Engineer: How does the starting design, a nanobody against an N-acetyltransferase from Lentzea, sit on its target?
Target sequence: MGFMRITNNEAESRYEAHEDDELVGFLDYRRVGESVLLVHTESLREGRGIGSKLAEFALHDLENDKVTVTCPFVKRYLEKHPDPRVTVR
Starting nanobody: QVQLQESGGGLVQAGGSLRLSCAASAAISKFYQIGWYRQAPGKERAAAAAAGPYLGDQAADSVKGRFTISRDNAKNTVYLQMNSLKPEDTAVYYCAAQYTGRGDLDYWGQGTQVTVSS

The predicted pose of the binder on its target:
Amino acid sequence: MGFMRITNNEAESRYEAHEDDELVGFLDYRRVGESVLLVHTESLREGRGIGSKLAEFALHDLENDKVTVTCPFVKRYLEKHPDPRVTVR
Amino acid sequence: QVQLQESGGGLVQAGGSLRLSCAASAAISKFYQIGWYRQAPGKERAAAAAAGPYLGDQAADSVKGRFTISRDNAKNTVYLQMNSLKPEDTAVYYCAAQYTGRGDLDYWGQGTQVTVSS
Repeated sequence: MGFMRITNNEAESRYEAHEDDELVGFLDYRRVGESVLLVHTESLREGRGIGSKLAEFALHDLENDKVTVTCPFVKRYLEKHPDPRVTVR
Repeated sequence: QVQLQESGGGLVQAGGSLRLSCAASAAISKFYQIGWYRQAPGKERAAAAAAGPYLGDQAADSVKGRFTISRDNAKNTVYLQMNSLKPEDTAVYYCAAQYTGRGDLDYWGQGTQVTVSS
């Protein structure tokens, strides 16, 4: 298992997970005013929990932002890991 | 601005142990990741070990079972315990941290030399 890092790529408006400098997943978002919409999650390596790690990281990074979730993956994540700060649509 | 200060490097015989320390000027519980990177002569800087609340403890395959990362939140200090040292572990070891989600490794220390003699 490689050395994983997650960063916010603001230029591409997505959180990115890299493993040994190879992109292995991302979580697309959209900023609208003071709100952030979590729109799409993609894992490029299945069975590794990358999407869940991206969701957890993003929700922490955005703890001082108003967050709305439209992404189906993050909706399912929140069913198992409730976060009352977040609006689900 | 966060400052990171390494200490604990030196010369040690193969098979020996060292403990590196990284003192941070900010609460380490707030970092996304903090860890140790090393650069051997003529090589690129590479990750050795890291810790953080989201990705957990990680170690490079070349040091797994020999290096252990730990944290003391009260002292704002991260440690790297290096056991069973080999000559190929000779490098400058840097403490580095991801303090914001927007930066990869936002802050770096000056480095501490570790030299492992055969």

Analyst: Nothing here is measured: structures and effects alike come from computational prediction. Numbering runs sequentially along each chain. The nanobody covers the target's N-terminal loop and strand, plus a helix. On the helix, binder Y32 in CDR1 and Y54 in CDR2 lie against target F57 and H60, with Y32 hydrogen bonding to D61. Framework A47 and CDR2's A50 meet target F3, and binder L55 rests along M4, R5 and I6. Binder Q58, Q98 and G101 hydrogen bond to the backbone of target M4, I6 and N8, respectively. In CDR3, R102 and D104 form salt bridges with target E10 and R5.

Engineer: What is the predicted verdict on G101S, in CDR3?

Analyst: Beneficial. Glycine uses its backbone to hydrogen bond with target N8 and D61. Serine keeps the N8 bond, reaches D61 with its side chain, and nestles against F57 and D61. A small hydroxyl probably suits this spot by adding contact while partnering the carboxylate. G101S joins the baseline, the best design so far, on which each step builds.

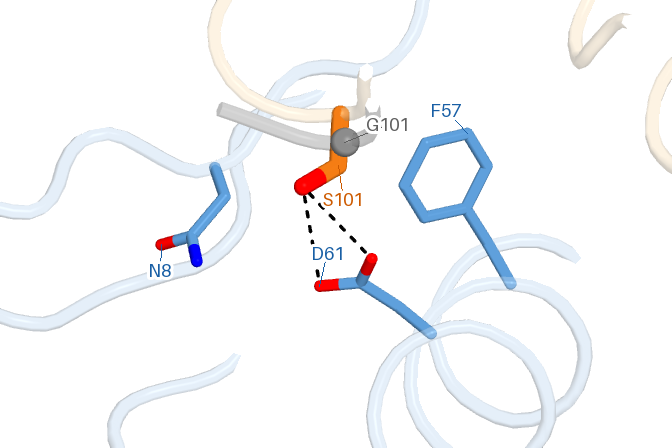
G101S beside target N8, F57 and D61, with the old side chain gray, the new one orange and target residues blue. These views use one predicted model apiece and draw its polar contacts as dashes; the text goes by what most predictions agree on, which may be fewer bonds.

Engineer: If R102G were made next door, would predicted binding suffer?

Analyst: No, it would hold about steady. The salt bridge to target E10 disappears and glycine only grazes N8, while binder L105 picks up contact with target R5. The bridge may be worth little, or the new contact may compensate. The baseline keeps R102.

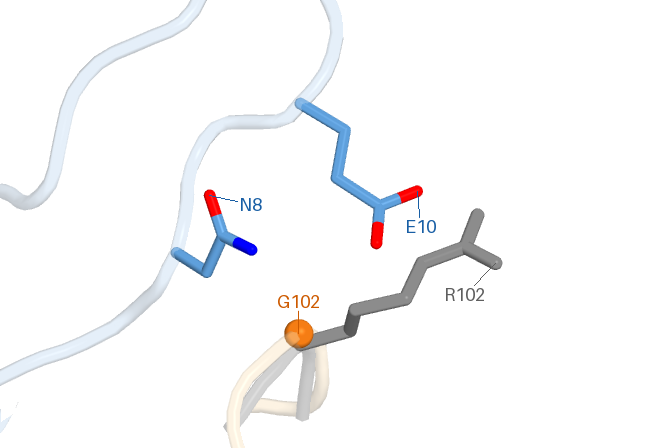
R102G with target N8 and E10.

Engineer: Does S101N weaken the modelled interaction?

Analyst: Yes, it weakens it. Asparagine preserves serine's bonds to target N8 and D61 and adds packing against N8. However, binder L55 loses contact with target M4 and R5, and binder Q58 no longer packs against M4. The larger side chain may shift how the nanobody sits on the strand. Serine stays.

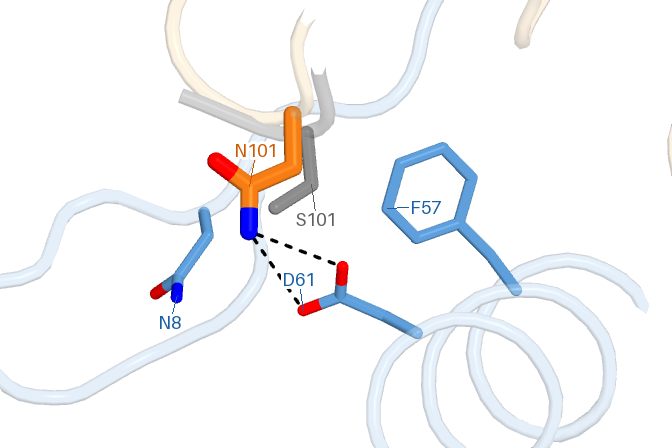
S101N with target N8, F57 and D61.

Engineer: Is the Y54I variant, altered in CDR2, expected to bind less well than the baseline?

Analyst: No, better. Isoleucine gives up tyrosine's hydrogen bond to target H60 but still lies against E56, F57 and H60, and its backbone now bonds to target K53. A more compact hydrophobic group plausibly lets the loop settle against the helix. Y54I is carried forward.

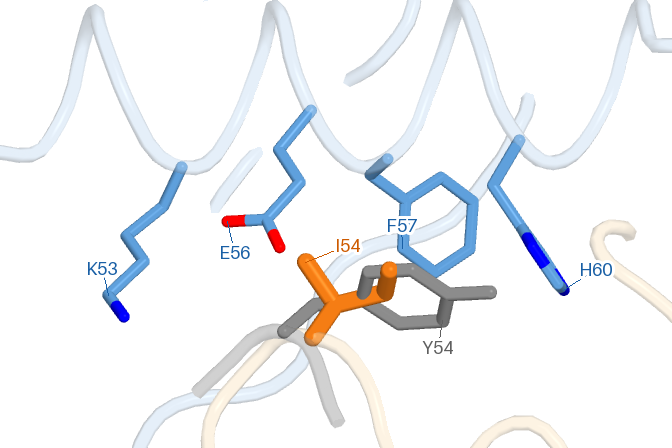
Y54I with target K53, E56, F57 and H60.

Engineer: Does S101L help or hurt predicted binding?

Analyst: It hurts. Leucine keeps the backbone bond to target N8 and touches T7, N8, F57 and D61, but it cannot hydrogen bond to the D61 carboxylate. Binder Y32 also loses its bond to D61, and I54 its bond to target K53. The extra contact apparently cannot pay for crowding an acidic group with hydrocarbon. The baseline is unchanged.

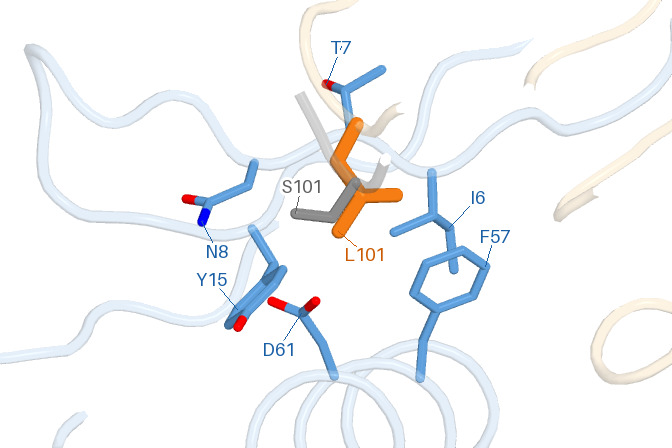
S101L with target I6, T7, N8, Y15, F57 and D61.

Engineer: And the predicted verdict on S101N, now with I54 in place?

Analyst: Strongly detrimental. Asparagine again bonds to target N8 and D61, and binder L55 again comes away from M4 and R5. This time the backbone bond from I54 to target K53 goes too. Bonding to D61 seems insufficient if the residue disturbs CDR2, so serine remains.

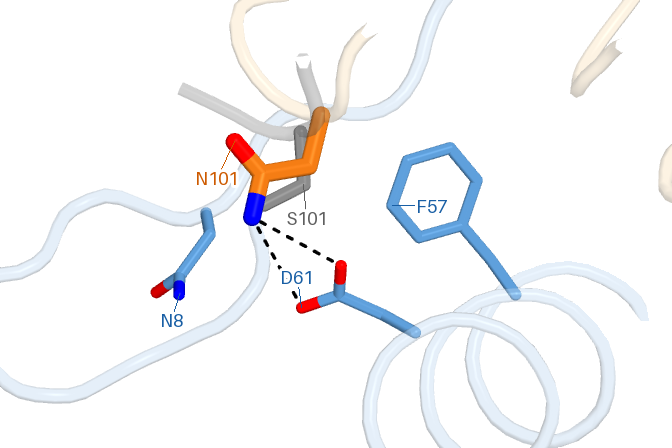
S101N in the I54 background, with target N8, F57 and D61.

Engineer: If Y32F in CDR1 and S101V were made together, would modelled binding suffer?

Analyst: Yes, badly. Both substitutions remove a hydroxyl that bonds to target D61. Binder F32 retains F57 but leaves H60 and D61, while V101 merely rests against D61, without the N8 backbone bond or the F57 contact. The bond from I54 to target K53 is also lost. This step cannot apportion blame between the substitutions, and neither is kept.

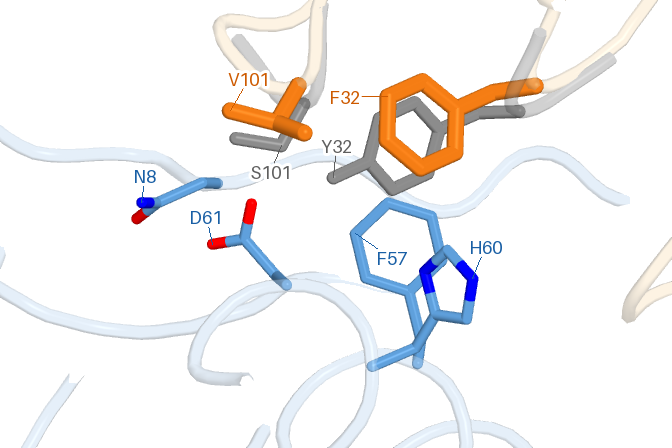
Y32F and S101V with target N8, F57, H60 and D61.

Engineer: Does I54K weaken the predicted interaction?

Analyst: Yes, it does. Lysine touches only target H60, giving up E56, F57 and the backbone bond to K53. Binder L55 moves from target M4 and R5 toward F57, and Y32 loses H60. Although E56 is nearby, no salt bridge forms. This helix face seems to prefer hydrophobic packing to a flexible, charged chain, and I54 stays.

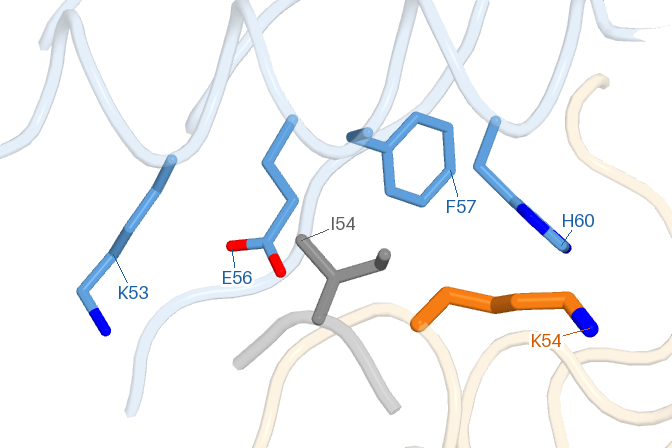
I54K with target K53, E56, F57 and H60.

Engineer: Is the variant with S101V alone expected to bind less well than the baseline?

Analyst: Yes, far less well. Valine holds the N8 backbone bond and touches target N8 and D61, but loses the D61 hydrogen bond and the F57 contact. Binder I54 again lets go of target K53. A branched, nonpolar side chain probably fits poorly here, and it causes a large drop even without Y32F. It is dropped.

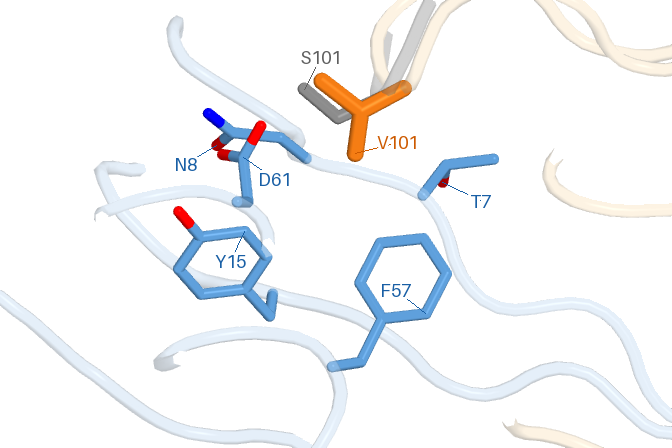
S101V with target T7, N8, Y15, F57 and D61.

Engineer: Does Y32F paired with L55Y help or hurt, by prediction?

Analyst: It hurts. F32 still lies against target F57, H60 and D61, but without the hydrogen bond. In CDR2, Y55 keeps R5 and I6, adds F57 and a bond to the I6 backbone, and gives up the baseline leucine's contacts with target M4 and K53. Binder Q33 loses a bond to the M4 backbone, and I54 its bond to target K53. Either substitution could be responsible, and both are set aside.

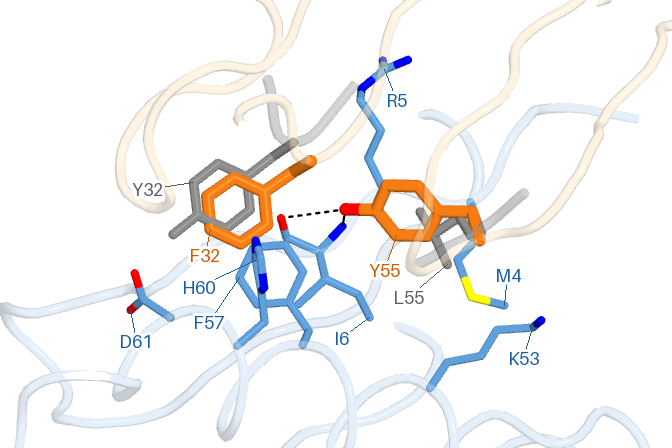
Y32F and L55Y with target M4, R5, I6, K53, F57, H60 and D61.

Engineer: What verdict do the predictions give on D104Y, in CDR3?

Analyst: Beneficial. Despite its salt bridge in the starting design, D104 has no stable target contact in the current baseline. Tyrosine lies against target R5 and T7. An aromatic ring offers a broad surface for arginine's long side chain, which may explain the gain. Y104 enters the baseline.

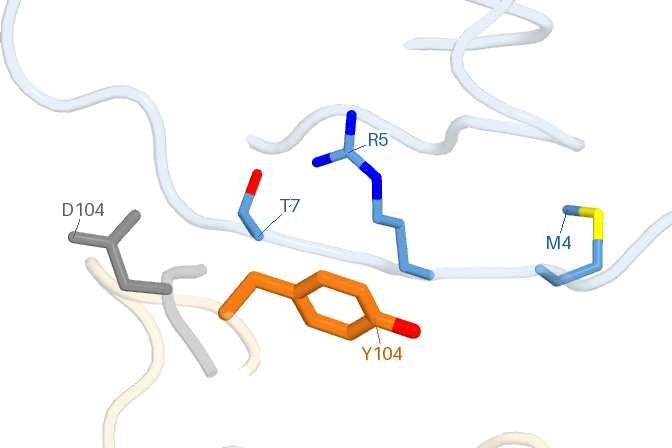
D104Y with target M4, R5 and T7.

Engineer: If R102N were made, would binding be expected to suffer?

Analyst: No, it would stay about level. By now R102 touches target E10 without a salt bridge. Asparagine keeps that contact and adds a hydrogen bond, to no clear benefit. Together with the glycine result, this suggests a tolerant position. R102 remains.

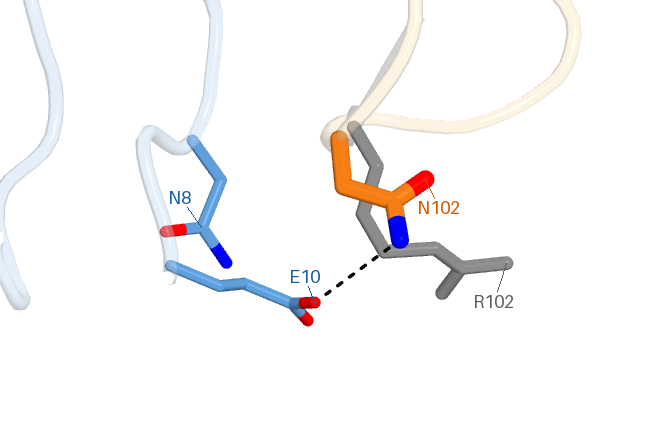
R102N with target N8 and E10.

Engineer: Does Y104N weaken the computed interaction?

Analyst: Yes, it loosens it. Asparagine only brushes target R5 and T7, where tyrosine packs against them. Binder R102 regains its salt bridge with E10, but that does not make up the loss. Like aspartate, asparagine is probably too small to cover this part of the strand. Tyrosine stays.

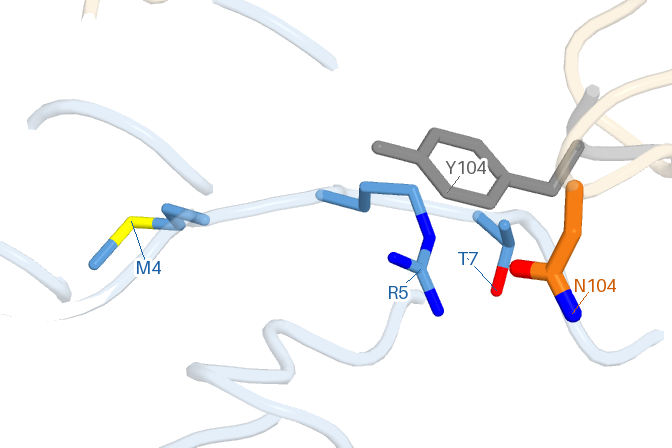
Y104N with target M4, R5 and T7.

Engineer: Is the S101G variant, which restores the original residue, predicted to bind less well than the baseline?

Analyst: Yes, less well. Glycine keeps only the backbone bond to target N8, with nothing on F57 or D61, and binder Q33 loses its bond to the M4 backbone. Serine's side chain appears to matter in this background too, and it is retained.

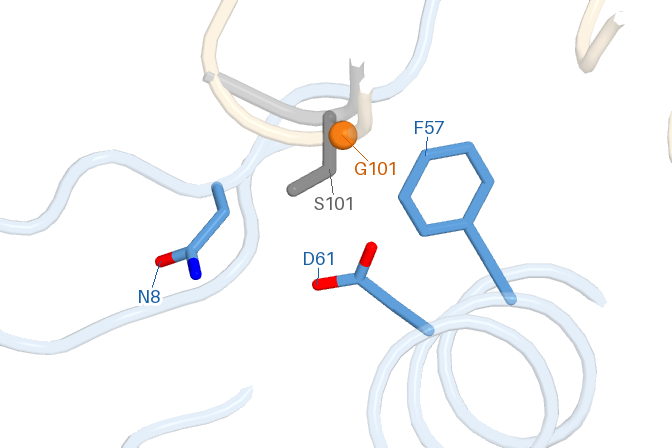
S101G with target N8, F57 and D61.

Engineer: Does Q58L, in CDR2, help or hurt modelled binding?

Analyst: It hurts. Glutamine touches target F3 and M4 and hydrogen bonds to the M4 backbone, whereas leucine keeps only F3. Binder Q33 loses its own M4 bond, and L55 slips off M4 and R5. The amide likely anchors this end of the strand in a way hydrocarbon cannot. Q58 stays.

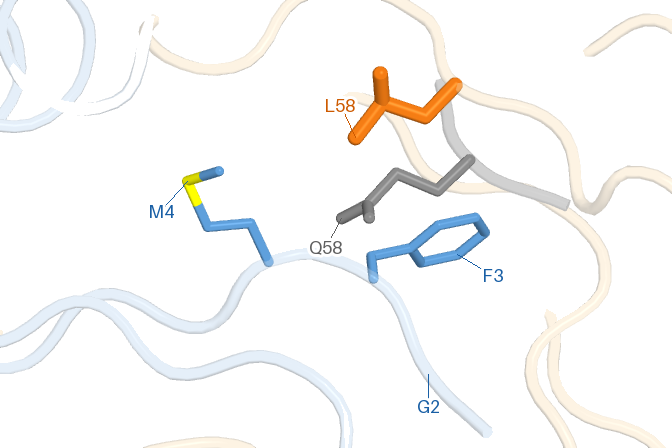
Q58L with target G2, F3 and M4.

Engineer: What is the predicted verdict on Q58W?

Analyst: Heavily detrimental. Tryptophan lies against target G2 and F3, abandoning M4 and its backbone bond. Binder Q33 trades its M4 bond for contact with F3, A47 loses F3, and L55 loses M4. The bulky ring probably displaces the target's N-terminal segment as well as removing the anchor. The baseline keeps glutamine.

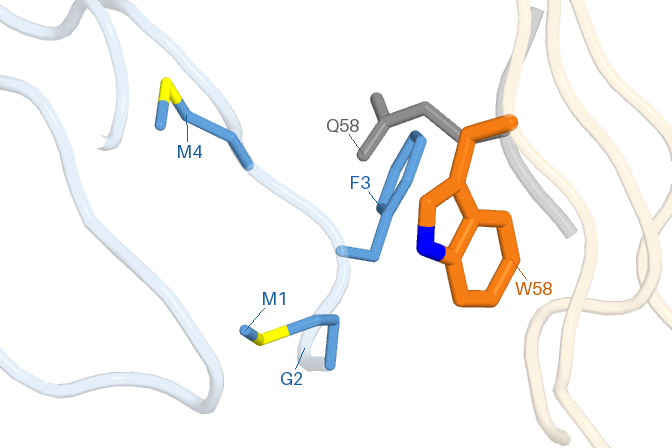
Q58W with target M1, G2, F3 and M4.

Engineer: If Q33I in CDR1 and P53K in CDR2 were made together, would predicted binding suffer?

Analyst: No, it would improve. I33 exchanges glutamine's bond to the target M4 backbone for packing against R5. Binder P53 scarcely reaches target E56, while the lysine replacing it lies against H60. Binder Y32 gains a hydrogen bond to H60 and keeps its bond to D61, though it packs less against D61. Better coverage of strand and helix may explain the gain, but neither substitution can be credited separately. Both are carried forward.

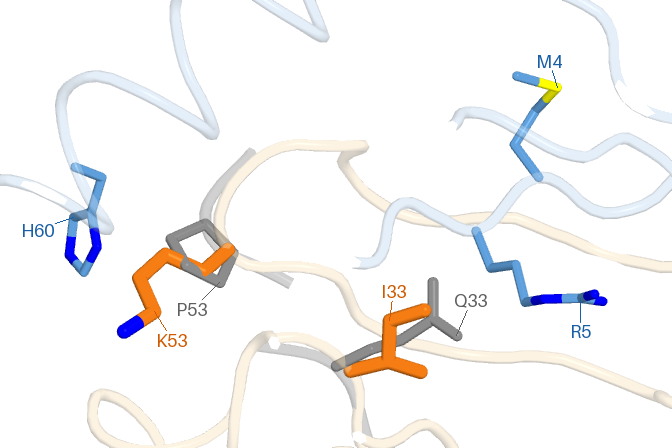
Q33I and P53K with target M4, R5 and H60.

Engineer: Which design comes out best overall?

Analyst: The one carrying Q33I, P53K, Y54I, G101S and D104Y. It is predicted to bind far better than the start, with a confidently modelled interface.
Final nanobody: QVQLQESGGGLVQAGGSLRLSCAASAAISKFYIIGWYRQAPGKERAAAAAAGKILGDQAADSVKGRFTISRDNAKNTVYLQMNSLKPEDTAVYYCAAQYTSRGYLDYWGQGTQVTVSS

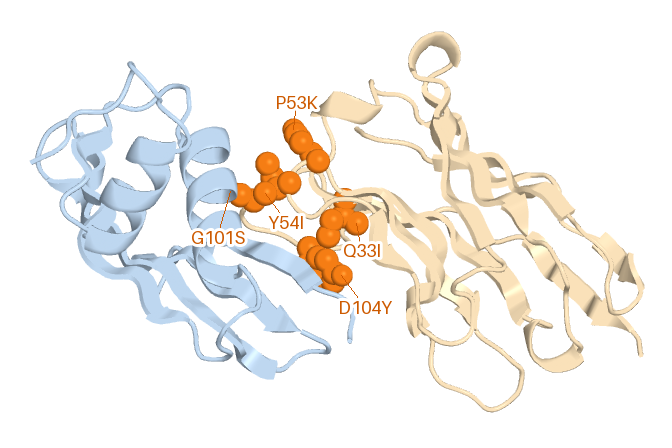
The final complex, with the target pale blue, the binder pale orange and side chains that differ from the start as orange spheres.

Engineer: What does this target want from a binder?

Analyst: The predictions favor holding its strand and helix together. Along the strand, they favor backbone hydrogen bonds to target M4, I6 and N8, supplied by binder Q58, Q98 and S101, and packing against target R5, notably from an aromatic residue at 104. Position 101 wants serine, small enough to fit and able to bond to target D61. On the helix, they favor a compact hydrophobic residue at 54 against E56, F57 and H60. Y32, L55, I33 and binder K53 complete the favored arrangement, though their individual contributions are not isolated.

They disfavor glycine, asparagine, valine or leucine at 101, lysine at 54, leucine or tryptophan at 58, and short polar side chains at 104. Position 102 looks tolerant, and its salt bridge to target E10 seems dispensable. A new local contact tends not to pay when it pulls CDR2 away from the strand or helix.